A tryptophan in the C-terminal strand stood out in the site on this target, an HTH cro/C1-type domain-containing protein. Its side chain offered a broad surface to pack against, and its backbone an edge for strand pairing. All structures and binding effects here were inferred by computation, not observed.

Target sequence: MKTPWNELAKARMKQIGLTQDKLAEALGKTQGAIGHWLNGRREPSIEDIAAIMKQLGLKELVLSSDGMVDYPSDDLANVSNPRPHTEVRRFPLISWVSAGNWCEAVEPYQLQEVEVWPETTSHASERSFWLTVRGDSMTAPSGLSIPEGMQILVDPAIEATSGRLVVAKLDSENEATFKKYIVDAGQKYLKPLNPSYHMIPIDGNCRIIGVVIEAKWQGL

Starting binder: QAVELEFSFDKKSFTFNVEGFEGLTLTFELPGVTITLHFEDDDDGDDDKIKWSLRLRFNDDDDDDQ

Backbone model:
């Protein structure tokens, strides 16, 4: 169900009997500030919206770029199976050497030593896998930056298109590499997000292992 | 023209250039909250229409007391 966030918040406040005064007190804000947000006179930050929704007892919400909220209805989940299954799937965290040898027929023995299987709710194909980013070639001074230590989910079933992030195997290397895939005037490149590194032309020396569909930070 | 999403959470500031990263999900597992940001490219012919969605999932702190 998609509504403006402030209408959802007001409806939830009425449902649980929470006044604007009590909400303001809980958030350390003035009642006037809360009123302006709830009446759509001032747009709060995403952090402020999150704090409000947390005080309203919501476990989850989705904010869209148009300012609407997509909120999973708990009413549909009140049968004997009260949640639509959150499709939490697990994929192996592997080495960059293993990624370089990742093939269509991943055999069970290739997975025997994998102890870490991070979860995702992303729609990923069966042969997807995680890697831990090493080095700073995908660390950018501005815009999207995927620094060392983040985990990336790679889906081998997705065809790479220009602008997608990929994991690729260069013929000259034993390990896979993580780069942005670029097609310009018919020429293909592997481009680091870090401008201190050079692009690598693709001319038959390279196999795209898969497309990166998720990058995960496990902070703190 | 780059369209940027900027937010702060728990004294950390996040800035994302949303242009050109269609189909990518960013997940931040922070204390008390998981933030999932998904970038979509709607191909309905509107050039400034890079869409994103931000999922916030709050941990249930009441269970942590047990």
């Amino acid at each position: 169900m998609k509504t403006p966030w402030n209408e959802l918040a007001k409806a939830r406040m009425k449902q649980i009997g929470l006044t604007q005064d009590k909400l303001a007190e809980a958030l350390g804000k003035t009642q006037g500030a809360i009123g302006h947000w709830l009446n759509g006179r001032r747009e709060p930050s995403i952090e402020d919206i999150a704090a409000i929704m947390k005080q309203l007892g919501l476990k989850e919400l989705v904010l869209s770029s148009d300012g609407m909220v997509d909120y999973p209805s708990d009413d549909l989940a009140n049968v004997s199976n009260p949640r639509p299954h959150t499709e939490v799937r697990r994929f192996p965290l592997i080495s960059w050497v293993s990624a370089g040898n990742w093939c269509e027929a991943v055999e069970p023995y290739q997975l025997q030593e994998v102890e870490v299987w991070p979860e995702t709710t992303s729609h990923a194909s069966e042969r997807s896998f995680w890697l831990t980013v090493r080095g700073d070639s995908m660390t950018a001074p501005s815009g999207l930056s995927i620094p060392e230590g983040m985990q990336i989910l790679v889906d081998p079933a997705i065809e790479a298109t220009s602008g997608r992030l990929v994991v690729a195997k260069l013929d000259s290397e034993n390990e896979a590499t993580f780069k942005k895939y670029i097609v310009d005037a018919g020429q293909k490149y592997l481009k680091p997000l870090n401008p201190s590194y050079h692009m690598i032309p693709i001319d038959g020396n390279c196999r795209i292992i898969g497309v990166v569909i998720e990058a995960k930070w496990q902070g703190l | 023209q780059a369209v940027e999403l900027e937010f702060s959470f728990d004294k950390k500031s996040f800035t994302f250039n949303v242009e050109g990263f269609e189909g990518l999900t960013l997940t931040f597992e922070l204390p008390g909250v998981t933030i999932t940001l998904h970038f979509e490219d709607d191909d309905d012919g509107d050039d400034d229409k890079i869409k994103w969605s931000l999922r916030l999932r709050f941990n249930d702190d009441d269970d942590d007391d047990q």

The starting minibinder paired with the target along two edges. Its third strand used T25, T27 and E29 to hydrogen-bond with the target backbone around that tryptophan, W217. Its fifth strand used W52, L54, L56 and F58 to pair with the target between K59 and S65. Binder F7 and F9 rested on the target helix bearing I46, E47 and A50. Each design was made from the best binder so far, called the template, and compared with it.

The binder with F21H and D60T was predicted to match the template. Both mutations lay in loops: histidine gave up the phenylalanine's packing on target L144, and threonine gave up the aspartate's salt bridge to target K59. Binder N17 newly met target G143, which may have offset the losses. Neither mutation was kept.

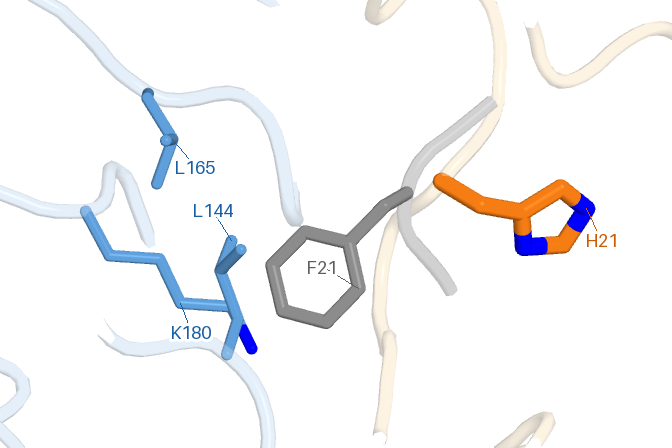
F21H beside target L144, L165 and K180, with the old side chain gray, the new one orange and target residues blue. These views use one predicted model apiece and draw its polar contacts as dashes; the description keeps to bonds found in a majority of the models.

With G20P and D61E, the binder held the target about as firmly in the model. The original loop residues had only grazed target G163 and K54, respectively, and their replacements made no lasting contact. Binder S8 and V33 reached target I46, among other shifts, but the template stayed.

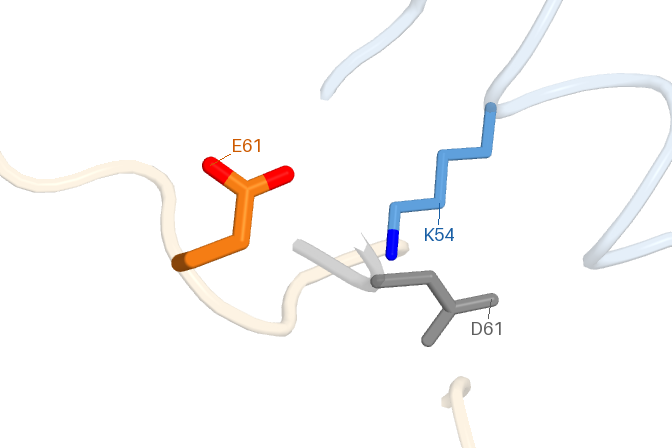
D61E near target K54, with the old binder laid onto the new pose.

L26I was assessed, and the binder was computed to perform like the template. This third-strand leucine had packed against target L144, whereas isoleucine only skimmed L144, M150 and A215. Close packing here seemed dispensable, and the mutation was set aside.

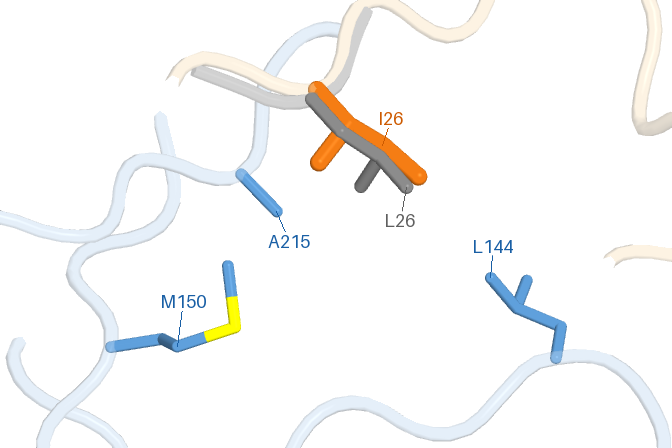
L26I with target L144, M150 and A215.

The binder with L5F matched the template in predicted binding. In the first strand, phenylalanine reached target I46, where leucine had made no consistent contact. Binder F7 and L54 already covered that residue, so another hydrophobic neighbor may have been redundant. L5 remained.

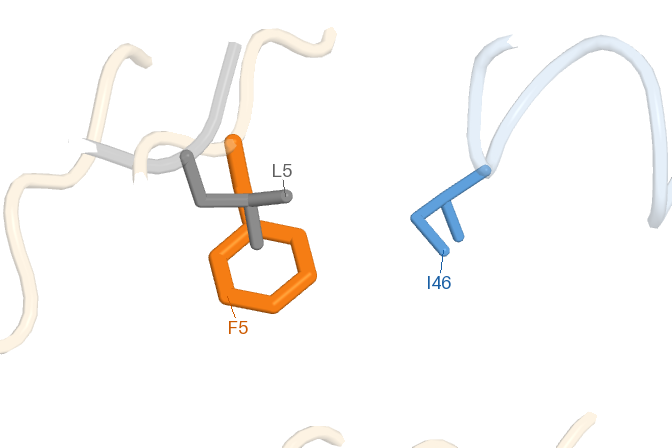
L5F next to target I46.

With F21Y and L24M, the binder was predicted to hold the target more firmly. The loop tyrosine kept an aromatic ring on target L144 and added a hydroxyl capable of hydrogen bonding. In the third strand, methionine settled on target L165 in place of leucine's contacts with L144, V212, I213 and E214, while binder F7 left target I46. The hydroxyl or methionine's longer, flexible reach could have helped, but their effects were not separated. This design became the template.

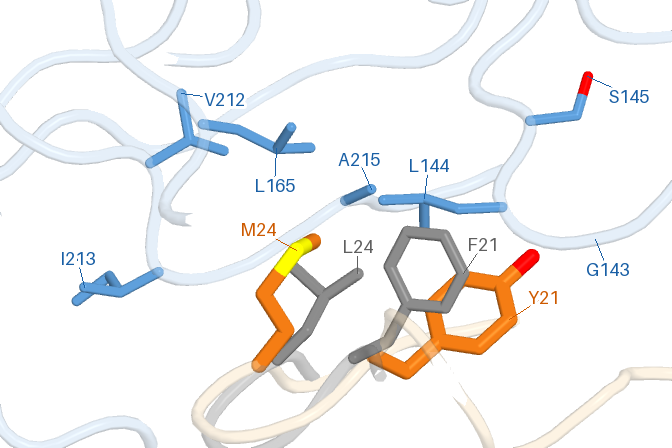
L24M and F21Y among target G143, L144, S145, L165 and I213.

When G23D and W52M were assessed, the modelled binder underperformed the template. Third-strand G23 had made a backbone hydrogen bond to target R164, which aspartate merely brushed despite its opposite charge. Fifth-strand W52 had packed on target S64 and S65 and hydrogen-bonded to S65, whereas methionine packed and paired with L63. Losing either anchor might explain the decline, and both mutations were dropped.

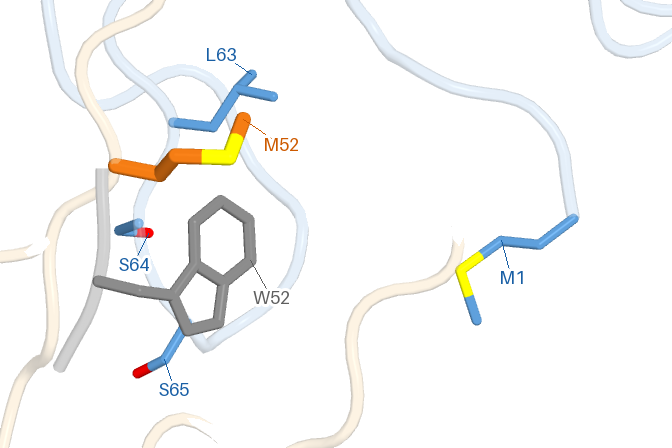
W52M with target M1, L63, S64 and S65.

The binder with F9W was expected to match the template. First-strand F9 had no stable contact in this template, and the larger tryptophan lay against target E47 and A50. However, binder P31 lost target L220 and binder L54 lost its packing on target L63, so gains on the helix may have been cancelled elsewhere. F9 stayed.

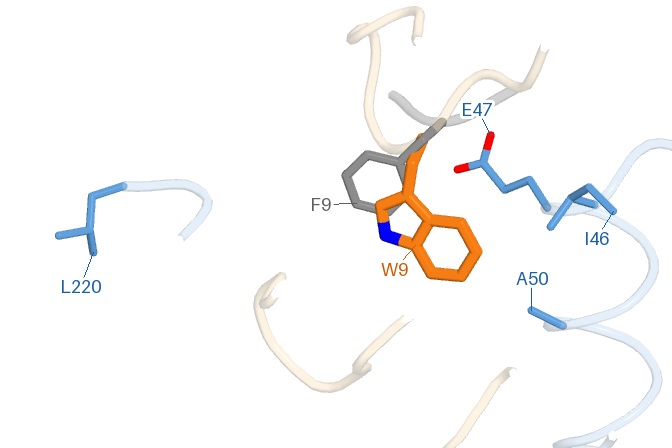
F9W near target I46, E47, A50 and L220.

With L26I and L30F, both in the third strand, the binder held the target more firmly by prediction. Position 26 remained at the margin, lightly touching target M150 and A215. Binder L30 had only grazed target G219, but phenylalanine packed on the terminal L220, as binder K12 and F28 now did too, although binder E29 lost its backbone bond to G219. Since L26I alone had been neutral in an earlier template, covering the target's last leucine was the likelier cause. Both mutations were carried forward.

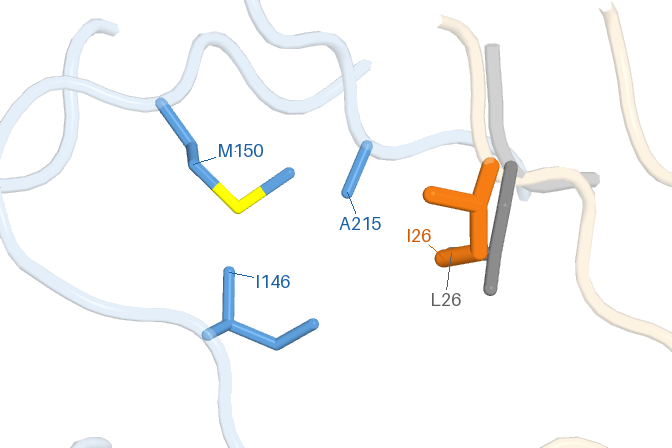
L26I beside target I146, M150 and A215.

Y21Q and E29T were assessed, and the binder fell far below the template in the computation. No reliable bound arrangement emerged, so only the old contacts could be read. In its loop, binder Y21 had packed on target L144 and hydrogen-bonded to the backbone of S145. Third-strand E29 had formed a salt bridge with target K216 and paired with W217 and L220. Glutamine lacks the ring and threonine lacks the charge and reach, so either loss could have mattered. The template stood.

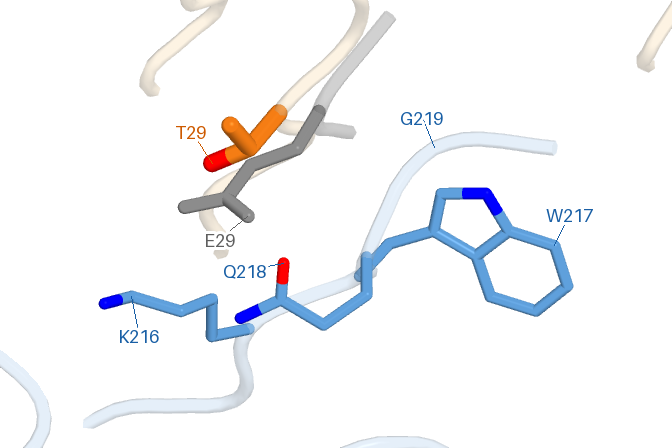
E29T with target K216, W217, Q218 and G219.

The binder with S53T was computed to match the template. Serine and threonine alike made only glancing contact with target V62, L63 and S64 from the fifth strand. The added methyl group apparently found little to bury, and it was not retained.

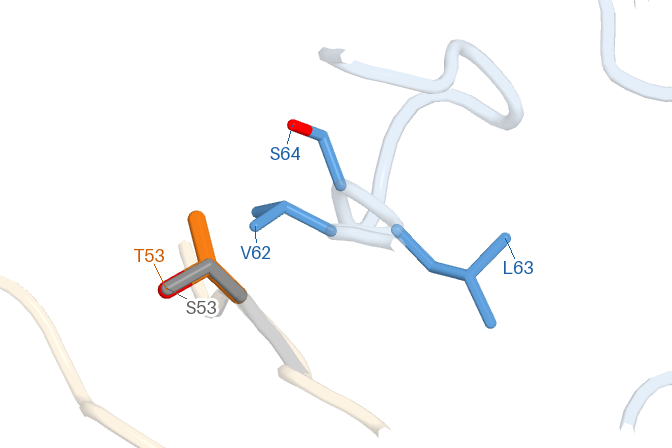
S53T alongside target V62, L63 and S64.

With M24I, the binder was predicted to hold the target just as firmly. The branched side chain packed on target E214 instead of L165, and binder G23 made a backbone hydrogen bond to target R164. This third-strand position seemed to accept differently shaped hydrophobic residues. Methionine stayed in the template.

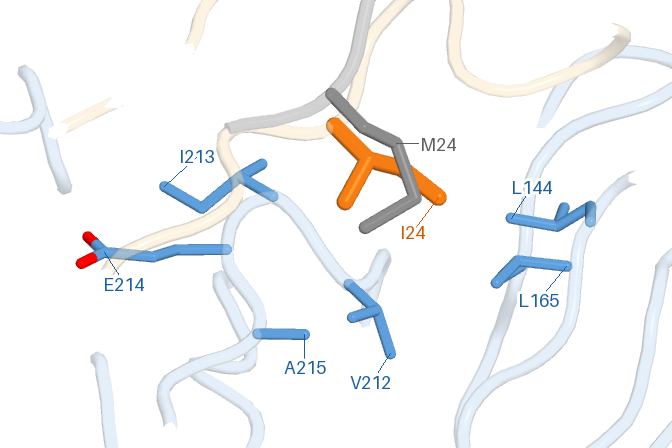
M24I among target L144, L165, V212, I213, E214 and A215.

On assessment of K12R, the modelled binder performed like the template. In the second strand, arginine preserved lysine's packing on target L220 but lost the hydrogen bond to its backbone. That suggested the bond was not essential, and K12 was left in place.

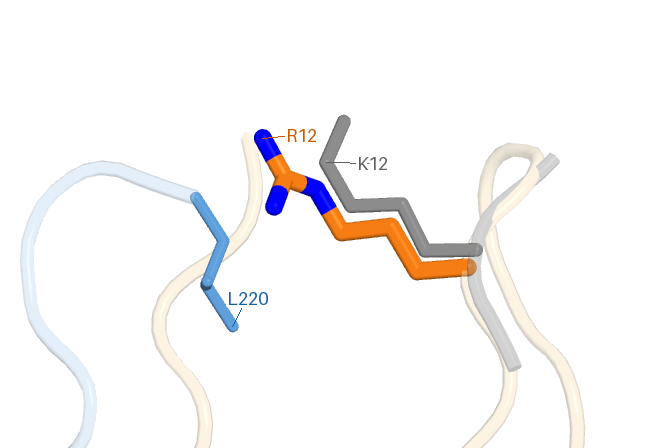
K12R next to target L220.

The binder with F28L was predicted to outbind the template. This third-strand residue packed on target W217 and L220 both before and after. Elsewhere, binder F7 returned to target I46, while binder T25 lost its backbone bond to target I213 and binder R57 eased off target E60. The contacts did not clearly explain the gain, though the smaller leucine may have fitted better between its bulky partners. The design became the new template.

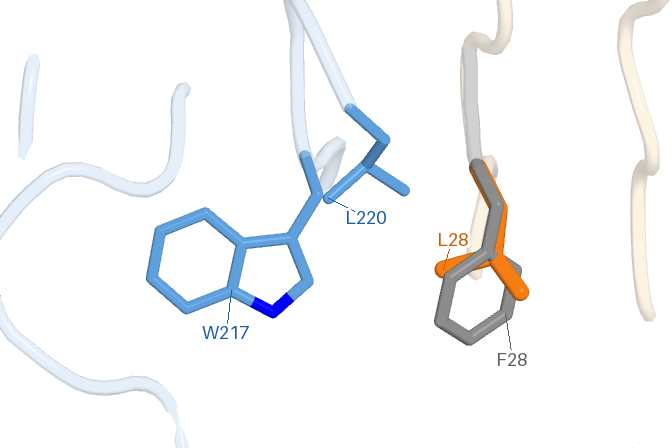
F28L with target W217 and L220.

With G20E and I50P, both in loops, the binder held the target about as firmly in the model. Glutamate packed on target G143 and L144, where glycine had hardly reached L144. Proline rested on target S64, replacing isoleucine's faint contacts with K2, S64, S65 and D66. The closer packing brought no evident benefit, and neither mutation was adopted.

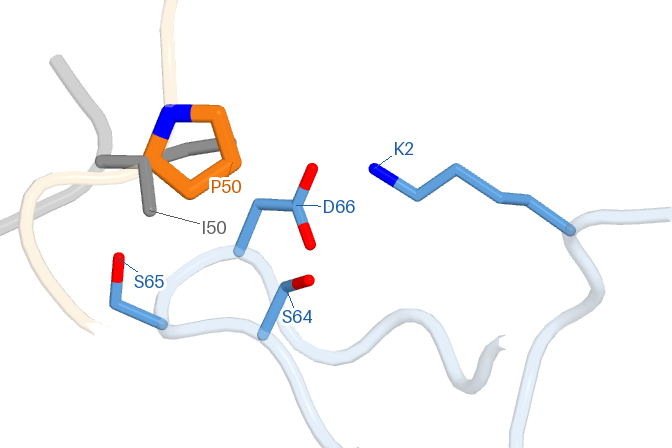
I50P near target K2, S64, S65 and D66.

N17Q and W52Q were assessed, and the binder was predicted to underperform the template by a wide margin. It could not be placed on the target with confidence. In the template, second-strand N17 had rested on target G143, and W52 had fastened the fifth strand to target S64 and S65. The earlier decline with W52M cast suspicion on losing the tryptophan, but each replacement came with a second mutation. The design was discarded.

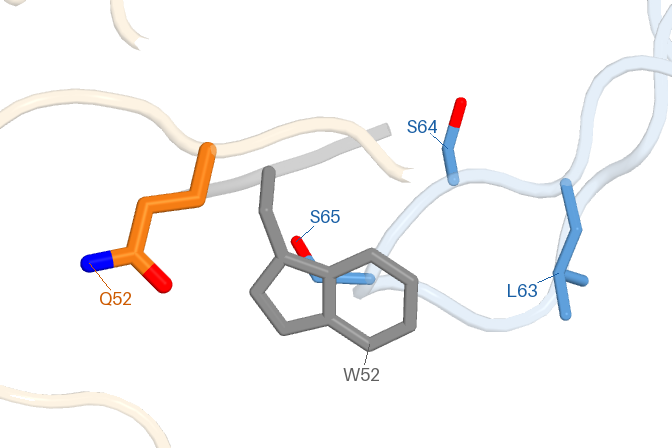
W52Q laid onto the earlier design's pose, with target L63, S64 and S65.

The binder with L54Y was expected to match the template. The fifth-strand tyrosine kept leucine's contact with target I46 and its backbone bond to L63, and added packing on L63. Binder S53, R55 and R57 also gained packing nearby. There seemed to be room for a ring but no need for one, so L54 stayed.

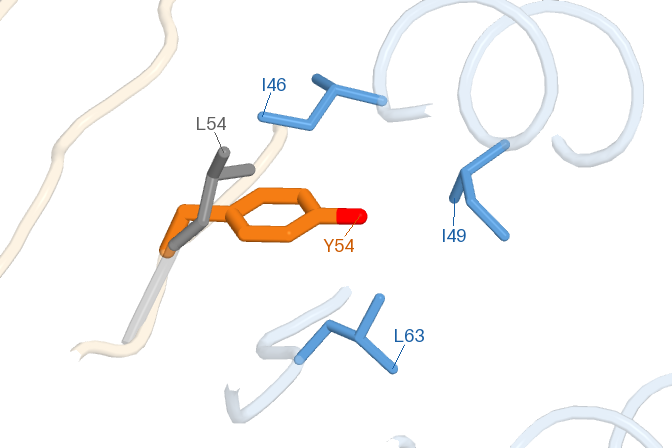
L54Y beside target I46, I49 and L63.

With Y21F and R57Y, the binder was computed to hold the target less firmly. Phenylalanine packed on target L144 and I146 but lacked the loop tyrosine's hydrogen bond to the S145 backbone. In the fifth strand, the new tyrosine packed on target K59 and E60, which arginine had only skirted, but removed a positive charge near that glutamate. Lost polar interactions at either position may have outweighed the added packing. Y21 and R57 remained.

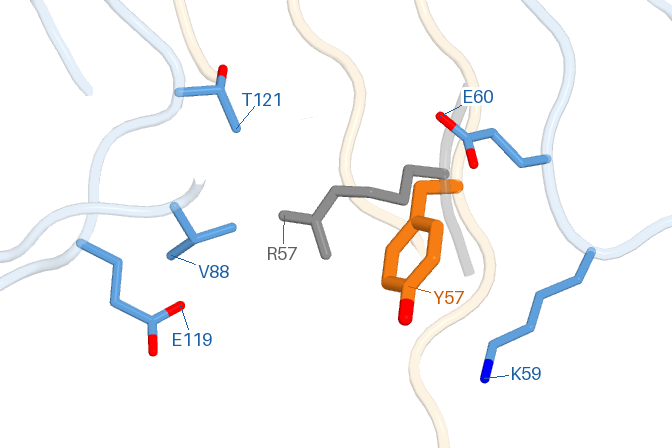
R57Y with target K59, E60, V88, E119 and T121.

G20E was assessed alone, and the modelled binder performed like the template. The loop glutamate again lay against target G143 and L144, where glycine had only brushed L144. It formed no salt bridge there, which may explain why the contact added little. The template was unchanged.

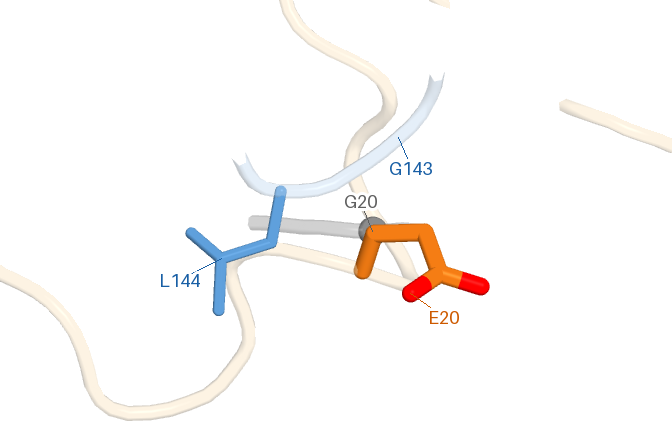
G20E next to target G143 and L144.

The best design overall carried F21Y, L24M, L26I, F28L and L30F. It was predicted to bind far better than the starting binder, and its interface was modelled with confidence.

Final binder: QAVELEFSFDKKSFTFNVEGYEGMTITLEFPGVTITLHFEDDDDGDDDKIKWSLRLRFNDDDDDDQ

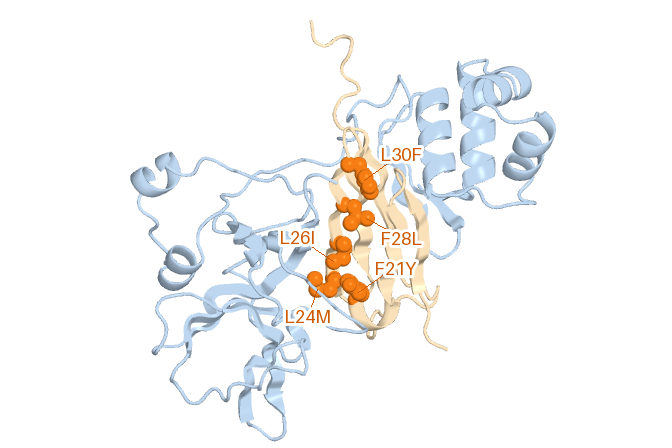
The whole final complex, with the target pale blue, the binder pale orange and the side chains that differ from the start as orange spheres.

The predictions favored a binder that paired with both target strand edges. Along the C-terminal edge, binder T25, T27 and E29 supplied backbone bonds, with the acidic E29 facing target K216. Leucine was preferred to phenylalanine at binder position 28, against target W217 and L220, and a ring at position 30 probably helped cover L220. Nearby, the favored combination was tyrosine at binder position 21, serving target L144 and S145, with methionine or isoleucine at 24.

Along the other edge, the favored designs kept binder W52 on target S64 and S65 and binder R55 against target E60. Hydrophobic side chains at binder positions 7, 9, 54, 56 and 58 covered the target helix. Extra bulk at 5, 9, 53 or 54 brought no predicted gain, nor did closer loop contact at 20. The clearest things to avoid were replacing W52 and stripping the ring from position 21 together with the charge from 29. G23D, N17Q, Y21F and R57Y also warranted caution, although every predicted decline involved paired mutations and none could be assigned to one alone.